# Designing an antibody against serine acetyltransferase

An aspartate on a loop of bacterial serine acetyltransferase anchors this site, and both chains of the starting antibody Fv converge on it. Every structure and binding effect described here is computed, not measured.

Target: MNVYKWYKVSRVLYEWKIPFIPGFITYLIRFIFGCYIPFSARIGKRTTLGYGGLGIVIHRRAIIGDNCIINAGVTIGGTSKKNNVPKLGDKVYVGTGAKILGPVSIGNNVVIGANAVVLKDIPDNCMVVGIPAKIVKTDINIDNYL

Starting Fv: VH: QVQLQQSDAELVKPGASVKISCKASGYNFTSNIIHWAKQKPEQGLEWIGYIAVSDGEIKYNEKFKGKATLTADKSSSTAYMQLNSLTSEDSAVYFCKRSGKDHWGQGTTLTVSS VL: DIQMTQSPASLSVSVGETVTITCRASENIDKEIAWYQQKQGKSPQLLVYAASKLADGVPSRFSGSGSGTQYSLKINSLQSEDFGSYYCQHTVYPPKTFGGGTRLEIK

Structure prediction before any mutation:
């Protein structure tokens, strides 16, 4: 059983307005898989949480699209009491240990390099690396990275 | 339907400046990158640079640093390229192109003559 | 910077023949190459991306191949509408340089 399925059960129960159980599943996910994947985050279909989600931390209001890969040790979080949170498009590859922080929009077909720190919006069809993340490739073919 | 409409051909004198526009429609302009290229008659294409519209990140081909200046206006969905200190070597067709898809502007012919 | 060396510079062929255009990159580009067709007075149009993937609407008589530093575009059973100029471009890191072009003319 993979961590996305555990999250999905918690999400469905939350949408059915079942009290307590979604939060308990989120707690079990942390205990069993060593990650924070809350029921309140919106995580799209066929998105993979790499290495069983190990070390992944996702903001409770984050929006993640379809067909993404979120690798181990990734943080998707907000900053400084901001209500807006990271929003990721479809087909986003997030390398191990990357940090996506604050009210930023990540486009579709994006590669975020390992340990990159993303603090600004990222356009479609590019690769970013570094601290702070900078564009290093444009017009990428996302299928080469998924 | 995606469209990149470039400004009309220009005839200018040496030493002047020109600003070529590229108006985008049919897609999310702010979430995309606009590339620029130069093509002299009977010659190949040269990549000038790009602008990431979302945050204004720009990358120039070193050959064009100081010659070209890239800007974008989110409210009008228009990218601009300004060419300074024009010489006859700047006479060419200039294209804008959206990143990630095969959508090119129609080209803007620049003629620099005395 | 990555340089793209394209050959031949021009080619005279008849309708129905098979044509191969080559590009050599100055370093490994890992199939990050695009091929464009340009008709006189028009903007370039994408034929092949990622070395071998056909763009939407491109006839199957076009094919791309190659790896590492050597790549080719092949046109089988040439049609009258295929005459024009062809360019390769690497899509790795800026500057995203083009090959010198190949003018394909009717014999």

Numbering is sequential along each chain. Antibody residues are marked heavy or light, and unmarked residues are the target's.

That aspartate, Asp139, meets heavy His35, Lys97, Ser99 and Gly100, and light Lys96. Before it runs a strand from Lys134 to Thr138, and a loop from Lys120 to Asn125 lies alongside.

## 1. Heavy S31R + light V92D

Heavy Ser31 in CDR-H1 shares a backbone hydrogen bond with Asp124, while light Val92 in CDR-L3 grazes Val136 and Lys137. The predicted effect is positive, and this variant becomes the parent sequence. Heavy Arg31 adds a salt bridge to Asp124, and light Asp92 forms one with Lys137. Either charge pair, or both, may explain the gain.

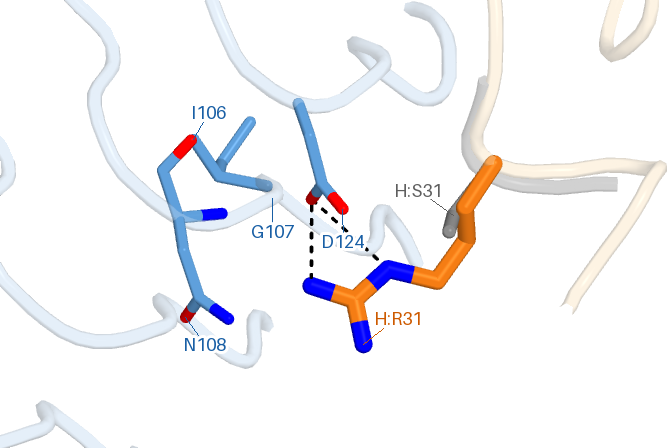
Heavy S31R near Asn108 and Asp124, with the old side chain gray, the new one orange and target residues blue. Dashes in these pictures mark polar contacts in a single prediction; a bond that most other predictions lack is treated as absent in the text.

## 2. Heavy N32S + light T91R

Heavy Asn32 brushes Pro123 and Asp124, and light Thr91 rests against Asp139. The predicted effect is neutral, so the parent sequence stays. Heavy Ser32 remains peripheral and light Arg91 meets Asp139 without a salt bridge, apparently adding little.

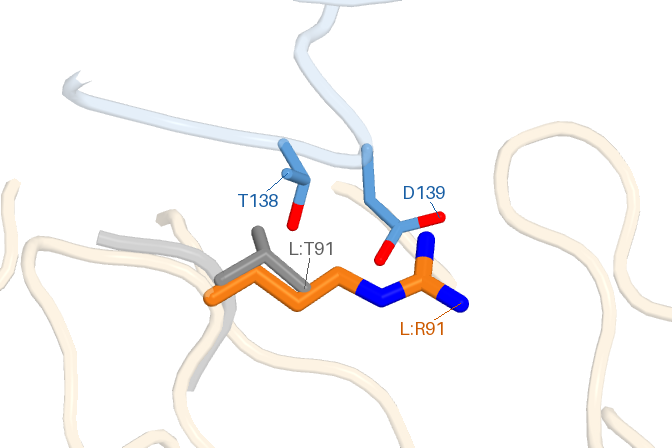
Light T91R beside Thr138 and Asp139.

## 3. Heavy S99K + light Y93V

Heavy Ser99 in CDR-H3 hydrogen-bonds to Asp139, and light Tyr93 lies against Val136 and Lys137. The predicted effect is strongly negative. Heavy Lys99 presses on Asn125 and Asp139, heavy Lys97 and Gly100 lose their bonds to Asp139, and light Val93 reaches only Lys137. Crowding at the aspartate and loss of the aromatic ring may both contribute.

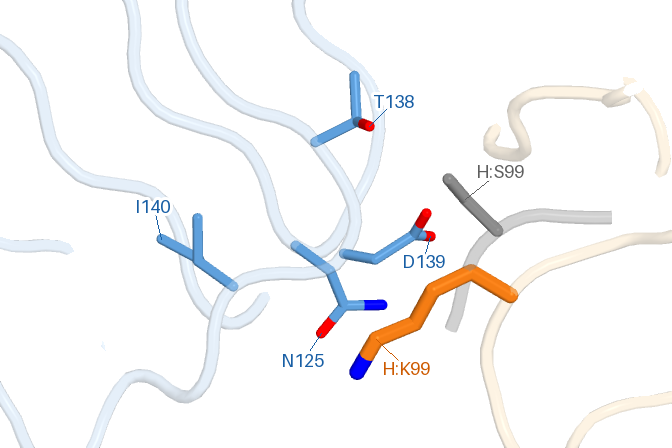
Heavy S99K beside Asn125 and Asp139.

## 4. Heavy N32F + heavy S99F

Phenylalanines replace heavy Asn32, near Asp124, and heavy Ser99, bonded to Asp139. This has a strongly negative predicted effect. The rings lean on those aspartates, but Asp139 loses its hydrogen bonds from heavy positions 99 and 100. Nonpolar bulk is probably a poor neighbour for this carboxylate.

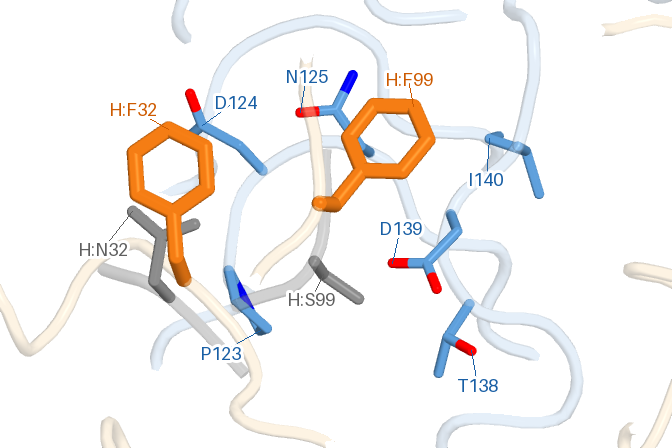
Heavy N32F + heavy S99F near Asp124 and Asp139.

## 5. Heavy R31K + heavy E57Y

Heavy Arg31 pairs with Asp124, while heavy Glu57 in CDR-H2 touches Lys134 and bonds to the Ile135 backbone. The predicted effect is negative. Heavy Lys31 keeps the backbone bond but not the salt bridge, and heavy Tyr57 merely rests on Ile135. Heavy Lys97 also releases Asp139, so lost polar contacts are the likely cost.

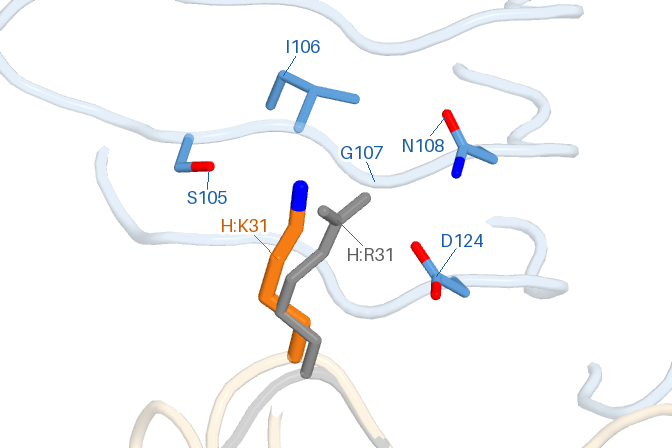
Heavy R31K near Asn108 and Asp124.

## 6. Heavy N32F + heavy S99T

Heavy Asn32 skims Pro123 and Asp124, and heavy Ser99 offers its hydroxyl to Asp139. Replacing them gives a negative predicted effect. Heavy Phe32 contacts Asp124, and heavy Thr99 touches Asp139 without bonding. Threonine's extra methyl may misplace the hydroxyl, though the phenylalanine could share the blame.

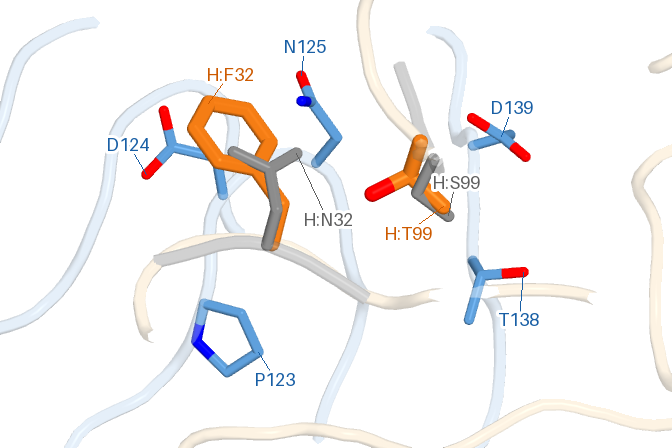
Heavy N32F + heavy S99T near Asp124 and Asp139.

## 7. Light E32W + light Y93I

Light Glu32 in CDR-L1 forms a salt bridge with Lys137, and light Tyr93 covers Val136 and Lys137. Here the predicted effect is strongly negative. Light Trp32 turns to Ile140, Asn144 and Tyr145, while light Ile93 scarcely reaches Val136. The new surface seemingly cannot repay two positions letting go of Lys137.

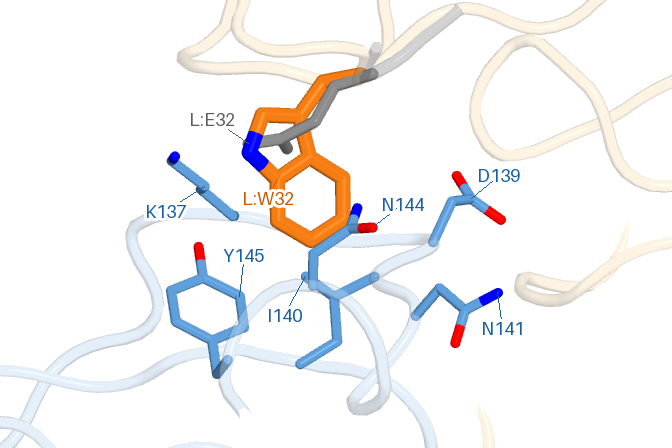
Light E32W among Lys137, Ile140, Asn144 and Tyr145.

## 8. Heavy R31I + light P94W

Heavy Arg31 holds Asp124 by backbone and side chain, whereas light Pro94 only grazes Val136. The predicted effect is negative. Heavy Ile31 retains the backbone bond but has no charge, and light Trp94 finds little contact. The lost salt bridge plausibly matters, though hydrogen bonds elsewhere also shift.

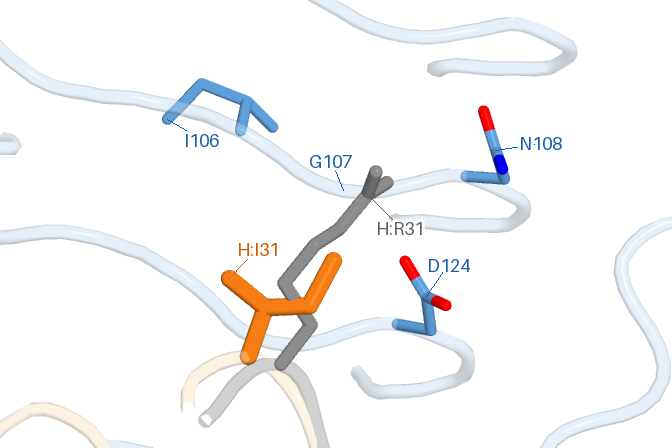
Heavy R31I near Asn108 and Asp124.

## 9. Light E32M + light T91R

Light Glu32 pairs with Lys137, and light Thr91 touches Asp139. With a neutral predicted effect, neither mutation is kept. Light Met32 lies along Lys137, and light Arg91 against Asp139. The glutamate's charge may be dispensable because light Asp92 still pairs with the lysine.

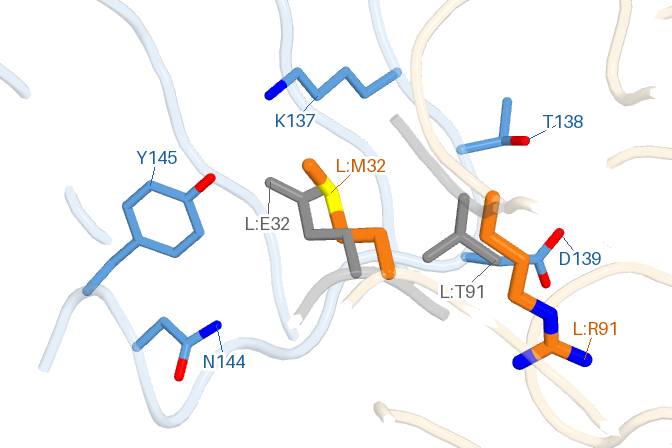
Light E32M + light T91R beside Lys137 and Asp139.

## 10. Light D92Y + light Y93R

Light Asp92 bridges to Lys137, and light Tyr93 rests on Val136 and Lys137. The pair has a negative predicted effect. Light Tyr92 hardly meets Lys137, and light Arg93 makes no lasting contact. CDR-L3 probably loses its hold on the strand, and arginine may be repelled by the lysine.

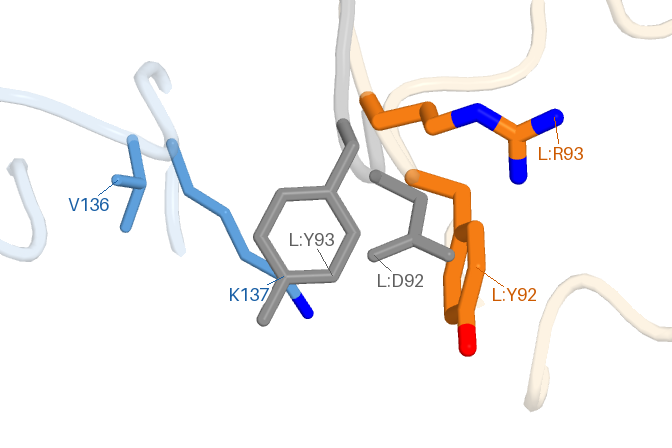
Light D92Y + light Y93R beside Val136 and Lys137.

## 11. Heavy A52Y + light Y93Q

Heavy Ala52 in CDR-H2 just reaches Pro123 and Ile135, while light Tyr93 covers Val136 and Lys137. The predicted effect is neutral, and the parent sequence stands. Heavy Tyr52 fits against Pro123 and Ile135 and bonds to the Asp121 backbone. However, light Gln93 makes only faint contact and heavy Arg31 releases Asp124, so gains and losses may cancel.

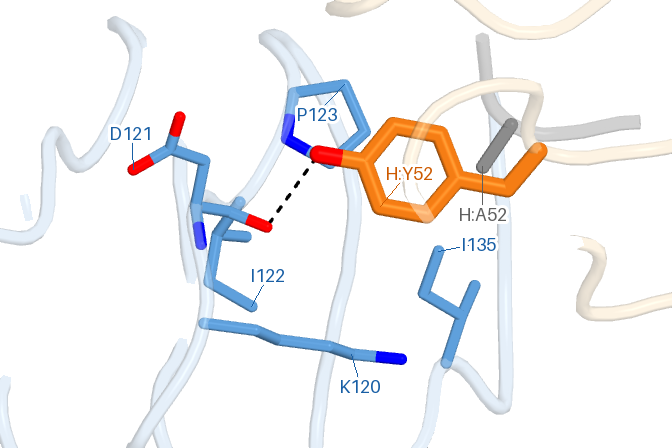
Heavy A52Y among Asp121, Pro123 and Ile135.

## 12. Heavy E57D + heavy S99T

Heavy Glu57 lies along Lys134 and Ile135, and heavy Ser99 bonds to Asp139. The predicted effect is strongly negative. The shorter heavy Asp57 keeps the bond to the Ile135 backbone but loses the packing, and heavy Thr99 again fails to bond. Exact length and shape seem to matter even between chemically similar residues.

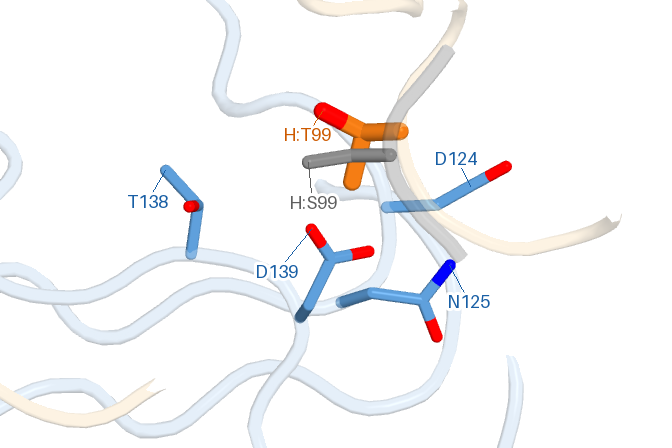
Heavy S99T beside Asn125 and Asp139.

## 13. Heavy S54P + heavy D55N

In CDR-H2, heavy Ser54 brushes Asp121 and Pro123, and heavy Asp55 rests on Lys120. The predicted effect is positive, and both mutations join the parent sequence. Heavy Pro54 settles against Asp121 and Pro123, while heavy Asn55 adds a hydrogen bond to the Asp121 backbone. Proline may steady the loop, and the amide supplies a donor that aspartate lacks.

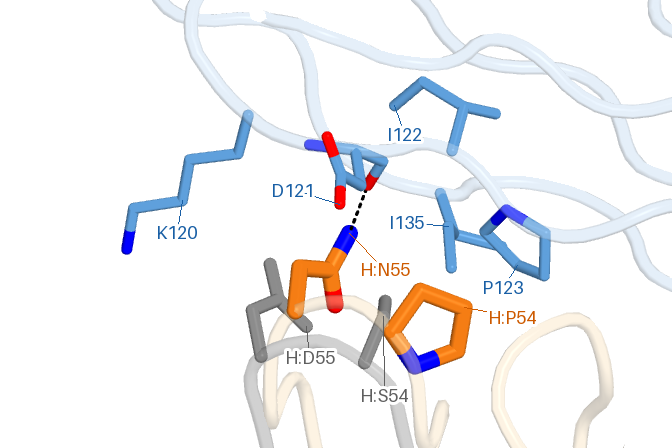
Heavy S54P + heavy D55N beside Lys120, Asp121 and Pro123.

## 14. Heavy P54Y + light K53Y

Heavy Pro54 sits against Asp121 and Pro123, and light Lys53 in CDR-L2 lies loosely by Asn141 and Asp143. A negative predicted effect follows. Heavy Tyr54 additionally reaches Ser105 and Ile122, while light Tyr53 only skims Asn141. The contacts do not explain the decline, although lost rigidity or charge might.

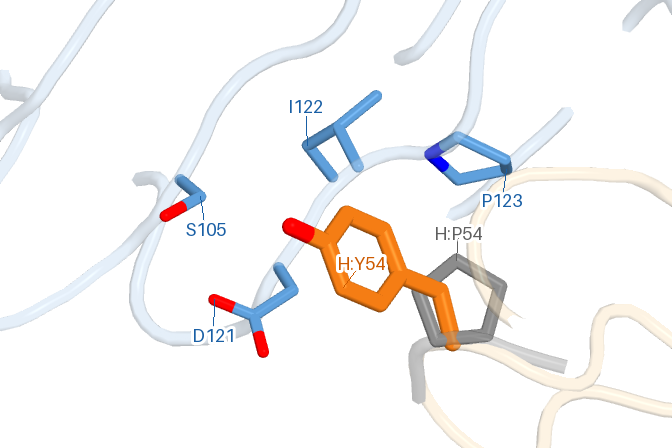
Heavy P54Y among Ser105, Asp121, Ile122 and Pro123.

## 15. Light T91R + light K96L

In this parent sequence, light Thr91 grazes Thr138, while light Lys96 bonds to Thr138 and forms a salt bridge with Asp139. The predicted effect is positive, and both mutations are carried forward. Light Arg91 lies against Asp139, light Leu96 makes little contact, and heavy His35 now bonds to Thr138. Heavy Ser99 loses its bond to Asp139.

These contacts do not readily explain the gain. Earlier variants with light T91R are neutral, so arginine may help only once the nearby lysine is gone, but neither mutation is tested alone.

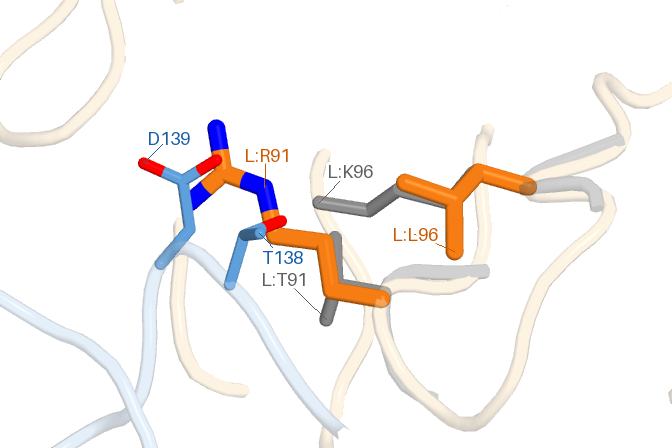
Light T91R + light K96L beside Thr138 and Asp139.

## 16. Heavy N32S + heavy I33V

Heavy Asn32 brushes Pro123 and Asp124, and heavy Ile33 sits against Pro123 and Thr138. The predicted effect is neutral, leaving the parent sequence unchanged. Heavy Ser32 stays peripheral and heavy Val33 keeps both contacts, so a smaller branched side chain appears sufficient.

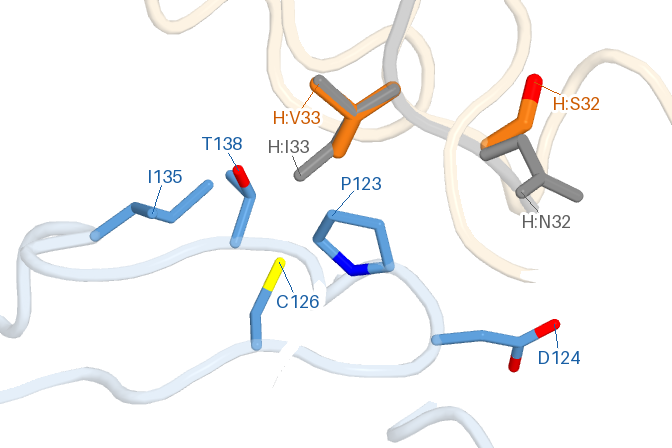
Heavy N32S + heavy I33V near Pro123, Asp124 and Thr138.

## What the target wants

Variant 15 is the best overall, with predicted binding far better than the start. It carries heavy S31R + S54P + D55N and light T91R + V92D + K96L.

Final Fv: VH: QVQLQQSDAELVKPGASVKISCKASGYNFTRNIIHWAKQKPEQGLEWIGYIAVPNGEIKYNEKFKGKATLTADKSSSTAYMQLNSLTSEDSAVYFCKRSGKDHWGQGTTLTVSS VL: DIQMTQSPASLSVSVGETVTITCRASENIDKEIAWYQQKQGKSPQLLVYAASKLADGVPSRFSGSGSGTQYSLKINSLQSEDFGSYYCQHRDYPPLTFGGGTRLEIK

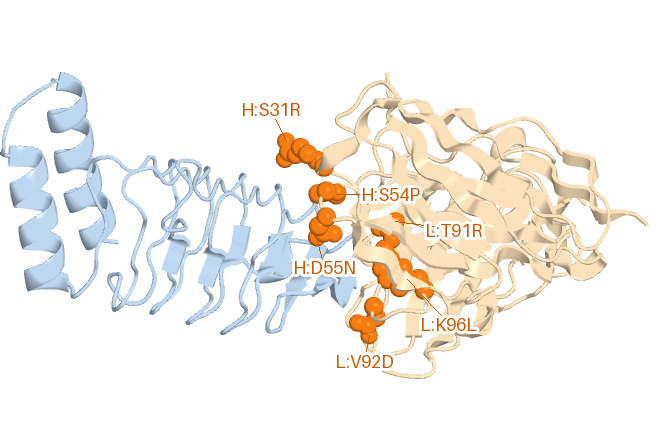
The final complex, with the target pale blue, the antibody pale orange and side chains that differ from the start as orange spheres.

Around Asp139, the predictions favor a salt bridge from heavy Lys97, a backbone bond from heavy Gly100, and light Arg91 combined with light Leu96. They prefer serine at heavy 99, perhaps for its size, since its hydrogen bond is expendable but every variant with a larger residue fares worse.

Along the strand, they favor acidic light Asp92 at Lys137, supported by light Glu32 or a flexible methionine, and aromatic light Tyr93 over Val136. Heavy Ile33, His35 and Tyr50 surround Thr138, and the long, polar heavy Glu57 reaches Ile135. On the neighbouring loop, they favor heavy Arg31 at Asp124, with compact heavy Pro54 and the donor heavy Asn55 at Asp121.

Because the mutations come in pairs, these individual preferences remain inferences. The predictions argue against enlarging heavy 99, giving up the salt bridge to Asp124, or trading the hold on Lys137 for bulk elsewhere.